# Reading a nanobody interface with a DUF1330 protein

The target is a DUF1330 domain-containing protein from Prochlorococcus: MSKGYWIVTTTVTNPEGFGEYVQGFTTWIQSIGGKVAAKDLDAKTVEGKGGHLAVIIEFPSKEVASEAYNRADYQELSKLRWANSSETNITIMNGSVTH

The starting binder is a nanobody: QLQLVESGGGLVQAGGSLRLSCTASGFNYTMGWFRQGPGKEREFVASIRGSGDSTYYADSVKGRFTISRDNAKNTLYLQMNSLKSEDTAVYYCAAWGLGPGPGLFFEVYWGKGTRVTVSS

Backbone model:
């Protein structure tokens, strides 16, 4: 069964408030079976608009990844992200590989 | 713990310039400047990535302030030109990054601040 992913880029504008978000996010992601697959705070966007923070979150499936974003508890937590970062992109994708 | 030490603050007349410096005891973080004016909350001024090649500015300082870093000297700079009375504040150096391990492990460090007063 294919995994699902959040592909996240953003720019931190207030690190204290963003840190509060990250602390809450860490507890929350564990509670729903997600995990950090990759992280980089010095990510290089070579085309298009992106931030310098890049994170890939892995979920059991794309459906779980989509439902996770829409959960009321995540939406409440995400207010800290909105207030403390800018130019955020979150793309939800399937990890399937075609042959 | 990472230590950040600011310097370069002072009294300057409107229209003048100042250059702030911040030295760090370890250096592979995104760094930035924040400020807190009288009776106001601390606000973002500018940031620069660890590699030094990408910068972000608050709209209120864009075109007047320039952030830069010299990674060989572990030093962050803020060049402030065309200063206005509303730029009067305590300016703080900050550094933030992701710690090792499986989680995000977000870390933030602050300096003690340096005072900038812009007189009219």
């Amino acid at each position: 069964m294919s995994k699902g992913y959040w592909i996240v880029t953003t720019t931190v504008t207030n690190p204290e408030g963003f840190g509060e978000y990250v602390q809450g996010f860490t507890t929350w992601i564990q509670s729903i079976g997600g995990k950090v697959a990759a992280k980089d705070l010095d990510a290089k966007t070579v085309e298009g608009k992106g931030g310098h923070l890049a994170v890939i979150i892995e979920f059991p499936s794309k459906e779980v990844a989509s439902e996770a974003y829409n959960r009321a508890d995540y939406q409440e937590l995400s207010k800290l992200r909105w207030a403390n970062s800018s130019e955020t992109n979150i793309t939800i994708m399937n990890g399937s590989v075609t042959h | 713990q990472l230590q950040l030490v600011e310097s370069g603050g002072g009294l300057v007349q409107a229209g003048g310039s100042l250059r702030l410096s911040c030295t760090a005891s370890g250096f592979n973080y995104t760094m930035g400047w924040f400020r807190q004016g009288p009776g106001k909350e601390r606000e973002f001024v500018a940031s620069i990535r660890g590699s030094g090649d990408s910068t972000y500015y608050a709209d209120s300082v864009k075109g007047r302030f320039t952030i830069s870093r010299d990674n060989a000297k572990n030093t962050l700079y803020l060049q402030m030109n065309s200063l206005k009375s509303e730029d009067t504040a305590v300016y703080y150096c900050a550094a933030w990054g992701l710690g090792p391990g499986p989680g995000l492990f977000f870390e933030v460090y602050w300096g003690k601040g340096t005072r900038v007063t812009v007189s009219s």

The site combines a helical stretch of the target (P15 to T26), strand residues (V36, K39, H52, V55) and loops around T13 and D42. The binder initially lays L104 and F106 against the helix, hydrogen-bonds to target K39 through its backbone, and reaches target D42 with R49 and S51. Numbering is sequential along each chain, without an antibody scheme.

All structures and outcomes here are computed predictions, not measurements. Each variant is compared with the baseline, the best design so far.

## L104→I

Problem: Binder L104 rests against target V22, F25, V36, K39 and V55. What happens with its isomer, isoleucine?

Solution: The variant ranks lower. I104 reaches only V22 and V36, suggesting that branching nearer the backbone fits less well in this version of the loop.

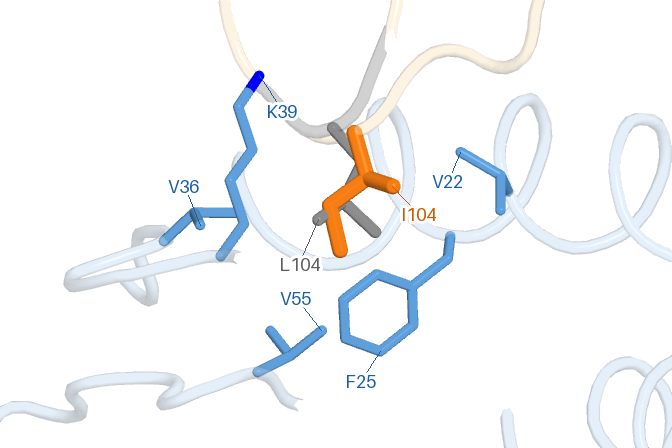
L104→I beside target V22, F25 and V36, with the old side chain gray, the new one orange and target residues blue. Dashes in these pictures mark polar contacts in a single prediction; the text counts only contacts that most of the models share.

## S47→Q and W96→K

Problem: Binder S47 grazes target H52, while W96 covers target V12 and P15. How do glutamine and lysine fare?

Solution: The modelled interface deteriorates sharply, and no reliable pose emerges. Placing a charge against a nonpolar patch is a plausible cause, though the mutations are not separated.

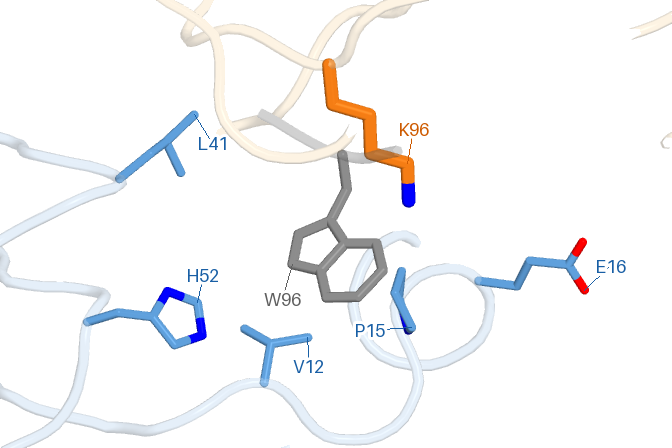
W96→K near target V12, P15 and L41.

## F106→I

Problem: Binder F106 touches target V12, P15, F18, G19 and V22. Does the ring matter?

Solution: The ranking hardly moves, and F106 stays. I106 retains P15, F18 and G19, which may be the essential part of this patch. Binder D53 also gains a salt bridge to target K44.

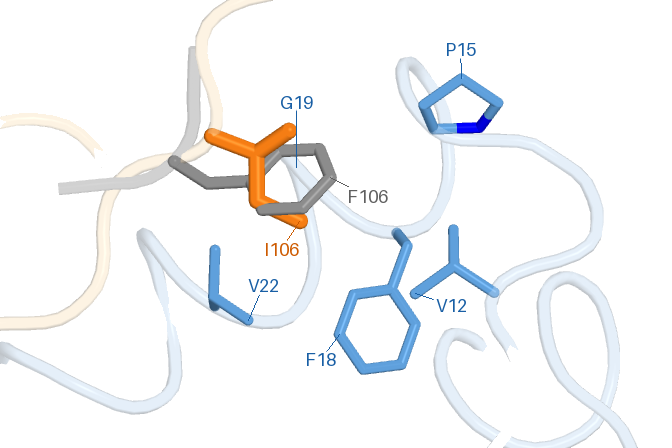
F106→I beside target P15, F18 and G19.

## L104→F

Problem: Binder L104 sits among target V22, F25, V36, K39 and V55. What does a larger, aromatic residue do?

Solution: It is predicted to diminish binding. F104 gains a backbone hydrogen bond to target T26 but loses F25 and K39, so the ring probably suits the pocket's shape poorly.

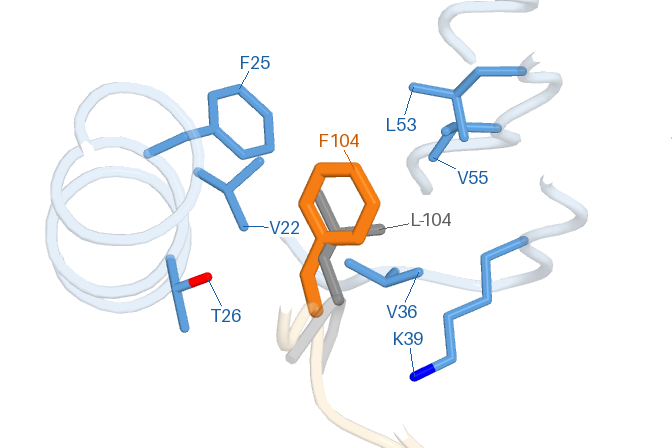
L104→F among target V22, F25, T26 and V36.

## F105→L

Problem: Binder F105 has no consistent contact with the target. What follows from substituting leucine?

Solution: Predicted binding is essentially unchanged, and F105 stays. Leucine finds no lasting partner either, which likely explains the indifference.

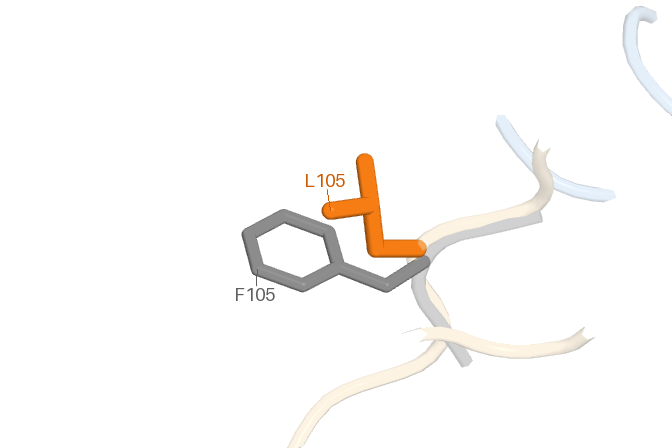
F105→L, with no target residue close enough to draw.

## L104→D and F106→H

Problem: Binder L104 and F106 cover the target's hydrophobic surface around F18, V22 and V36. How does a polar pair compare?

Solution: This variant ranks lower and cannot be placed with confidence. Burying aspartate is probably costly, although histidine may contribute.

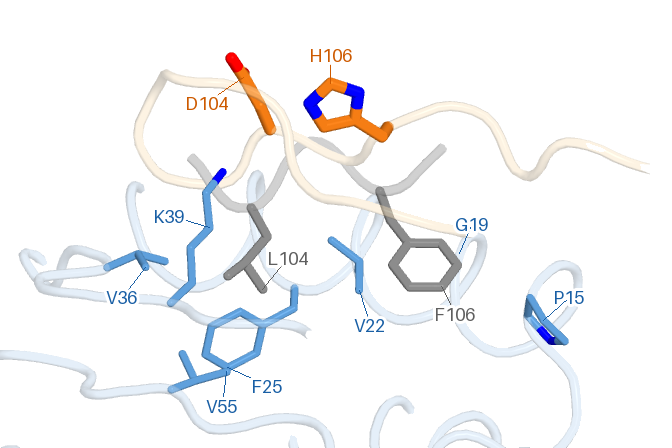
L104→D and F106→H near target P15, V22 and V36.

## R49→V, S51→N and P102→D

Problem: Binder R49 forms a salt bridge with target D42, S51 hydrogen-bonds to it, and P102 skims target V36. What if all three change?

Solution: The result is roughly a tie, so the baseline stands. V49 touches only target H52, while N51 and D102 make marginal contact. The contacts do not explain why losing those bonds costs so little.

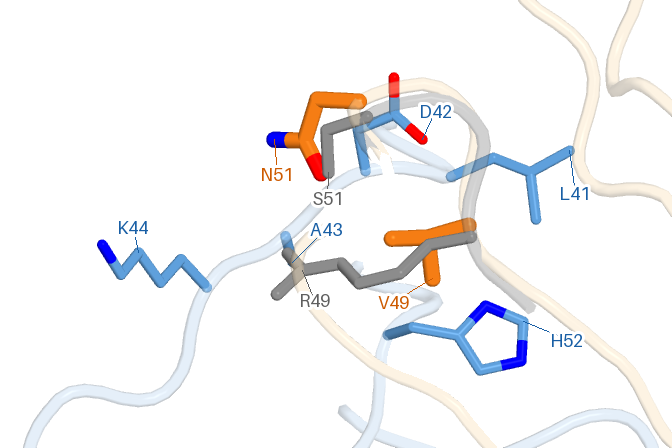
R49→V and S51→N near target D42 and H52.

## R49→N

Problem: Besides its salt bridge, binder R49 bonds to the backbone of target D42 and A43 and touches H52. What does a short, neutral amide do?

Solution: The modelled interface improves, and N49 enters the baseline. It hydrogen-bonds to D42 and still touches H52. Binder S47 now bonds to target H52, and binder D53 pairs with target K44, perhaps because the shorter residue lets its neighbours approach.

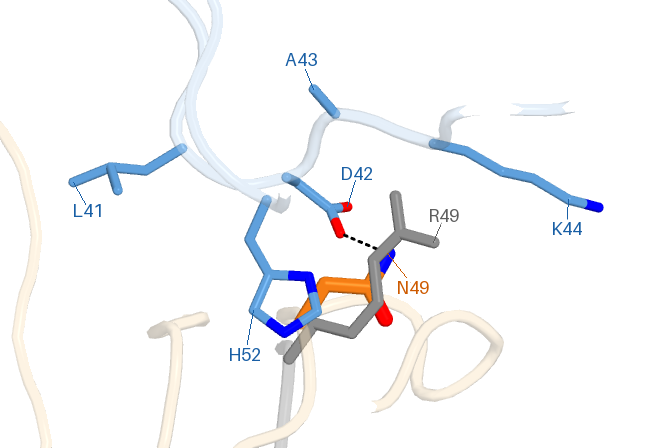
R49→N beside target D42, K44 and H52.

## N49→F

Problem: Binder N49 bonds to target D42 and leans on H52. How does phenylalanine compare?

Solution: It ranks far lower. F49 keeps only H52, and hydrogen bonds from binder S47 and S51 disappear. Since valine is tolerated in an earlier combination, the ring's bulk seems a likelier cause than lost polarity alone.

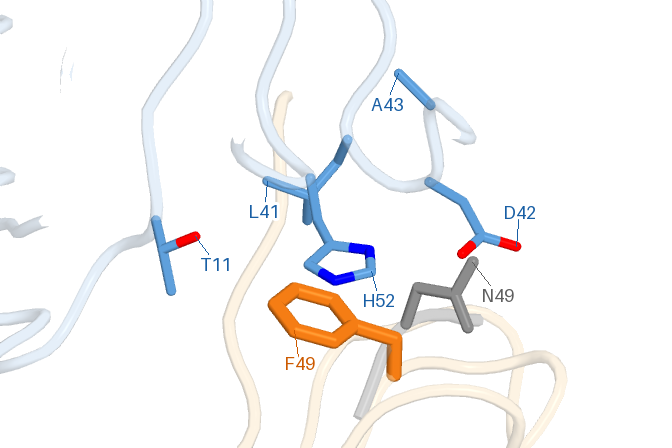
N49→F beside target D42 and H52.

## G50→S, G99→S and F106→L

Problem: Binder G50 and G99 bond through their backbones to target D42 and K39, respectively, and F106 lies along the target helix. What do these mutations change?

Solution: Predicted binding holds about level, and none is carried forward. Both backbone bonds survive, S50 adds a bond to D42, and L106 covers target P15, F18 and G19. Neither glycine appears essential.

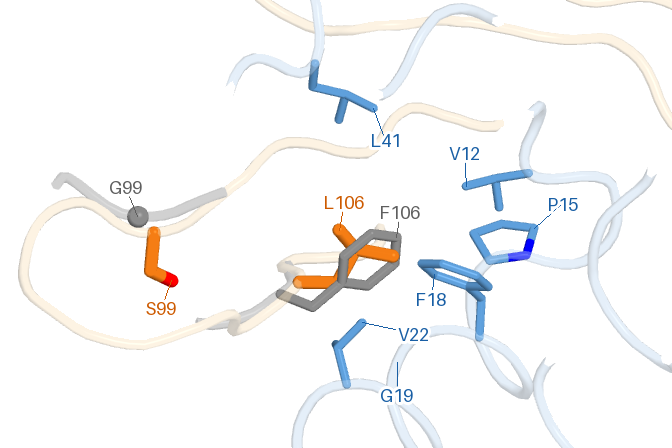
F106→L and G99→S near target P15, F18 and L41.

## W96→V and P102→L

Problem: Binder W96 lies against target V12 and P15, while P102 brushes target V36. How do valine and leucine fare?

Solution: Together they are predicted to diminish binding greatly. V96 scarcely reaches the target, L102 has no stable contact, and binder N49 and S51 lose their bonds to target D42. Removing the large ring may leave a gap that unsettles its surroundings, but that mutation is not isolated.

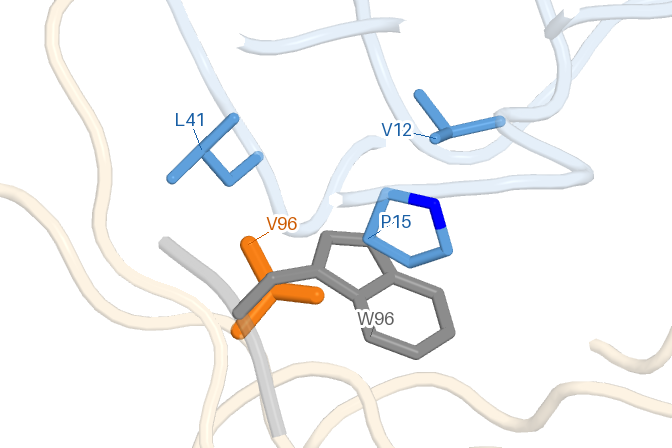
W96→V near target V12, P15 and L41.

## G50→A, L104→I and F106→L

Problem: Binder G50 bonds to target D42, L104 contacts target V22, F25, V36 and K39, and F106 spans target V12 and the helix. What does this combination do?

Solution: It ranks higher, and all three mutations join the baseline. A50 keeps the backbone bond, and L106 holds target P15, F18 and G19. I104 meets target V22, F25, V36 and V55, with a backbone bond to T26. Because L104→I alone ranks lower in the starting design, its fit probably depends on the surrounding residues.

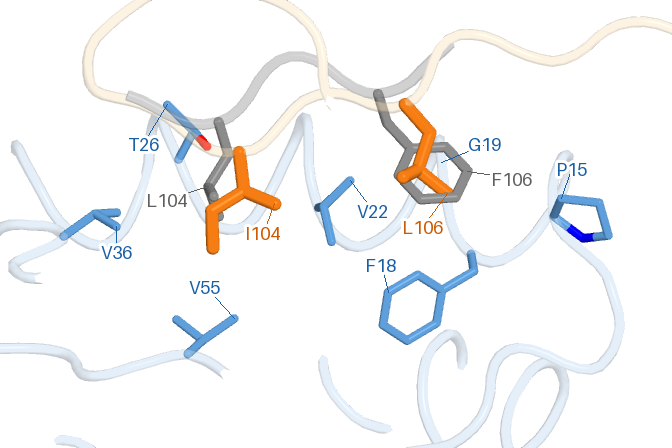
L104→I and F106→L against target F18, V22, T26 and V55.

## V108→I

Problem: Binder V108 touches target P15 and E16. Does an extra carbon matter?

Solution: The variant ranks about the same, so V108 remains. I108 touches the same residues, apparently finding nothing more to cover.

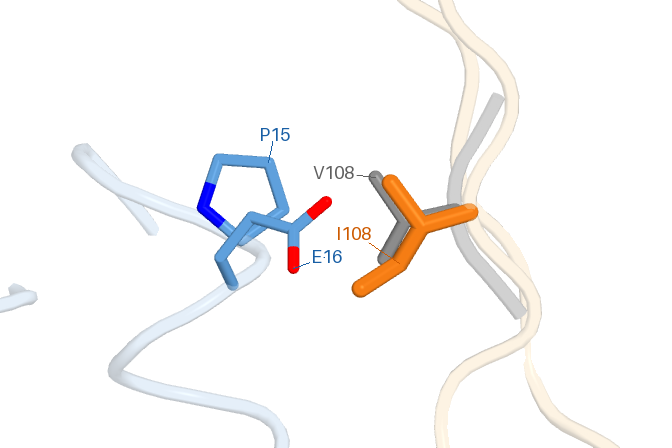
V108→I beside target P15 and E16.

## F105→M and L106→D

Problem: Binder F105 now contacts target Q23 and T26, and L106 covers target P15, F18 and G19. What happens with methionine and aspartate?

Solution: The modelled interface deteriorates severely. D106 loses its hold on the target, M105 shifts onto P15 and F18, and binder I104 loses its bond to T26. The loop may be rearranging to keep the charge off a hydrophobic patch.

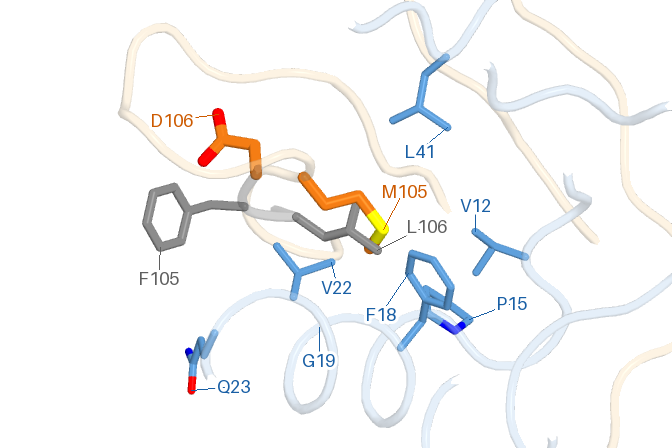
F105→M and L106→D near target P15, F18 and Q23.

## L98→H

Problem: Binder L98 nestles against target K39, D40 and L41. How does histidine suit this partly charged stretch?

Solution: The variant ranks much lower. H98 loses D40, while binder W96 loses target L41 and binder I104 loses target F25. Despite the nearby charges, leucine's nonpolar shape seems to support packing across the loop.

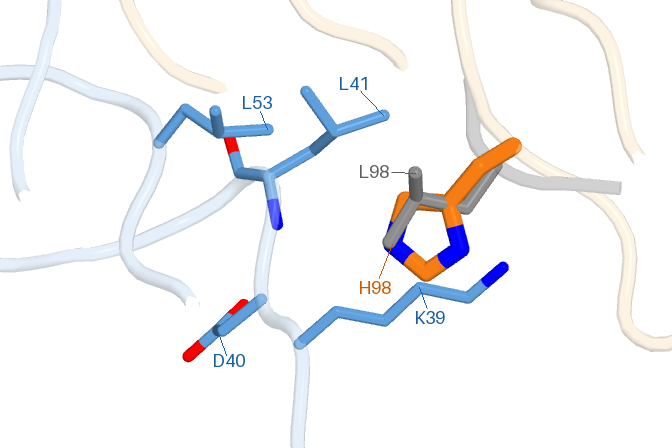
L98→H beside target K39, D40 and L41.

## G99→R and F105→Y

Problem: Binder G99 bonds through its backbone to target K39, and F105 rests on target Q23 and T26. What do arginine and tyrosine do?

Solution: The pair is predicted to boost binding, and both are kept. R99 and Y105 make the same contacts as their predecessors, leaving the gain unexplained and attributable to neither alone.

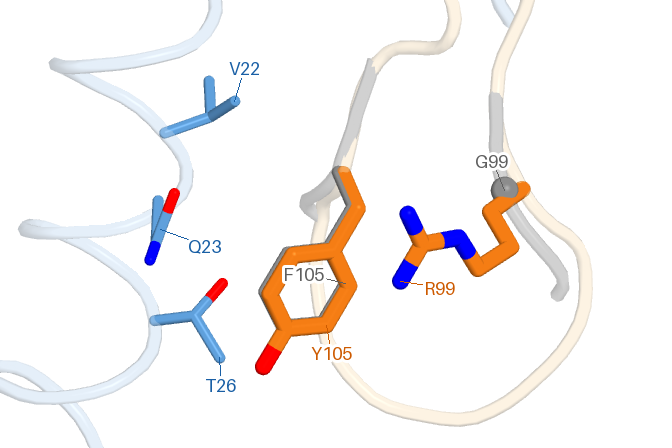
G99→R and F105→Y, with target V22, Q23 and T26.

## What this target wants

The best design carries R49→N, G50→A, G99→R, L104→I, F105→Y and F106→L. It ranks far higher than the start, with a confidently predicted interface.

Its sequence is: QLQLVESGGGLVQAGGSLRLSCTASGFNYTMGWFRQGPGKEREFVASINASGDSTYYADSVKGRFTISRDNAKNTLYLQMNSLKSEDTAVYYCAAWGLRPGPGIYLEVYWGKGTRVTVSS

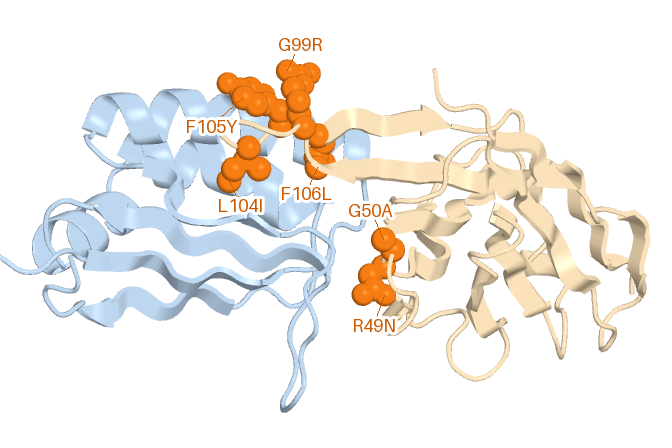
The final complex, with the target pale blue, the binder pale orange and the mutated side chains as orange spheres.

The predictions favor a hydrophobic core on the binder: a large ring at 96 against target V12 and P15, leucine at 98 along target K39 to L41, and an aliphatic residue at 104, where the choice of leucine or isoleucine depends on context. Position 106 accepts phenylalanine, isoleucine or leucine, and tyrosine fits at 105 beside target Q23 and T26.

Around that core, they favor a compact polar residue at binder position 49 facing target D42, and backbone hydrogen bonds from positions 99, 101 and 103 to target K39. They argue against a bulky ring at 49 or 104, histidine at 98, and combinations that shrink 96 or put charge at 96, 104 or 106.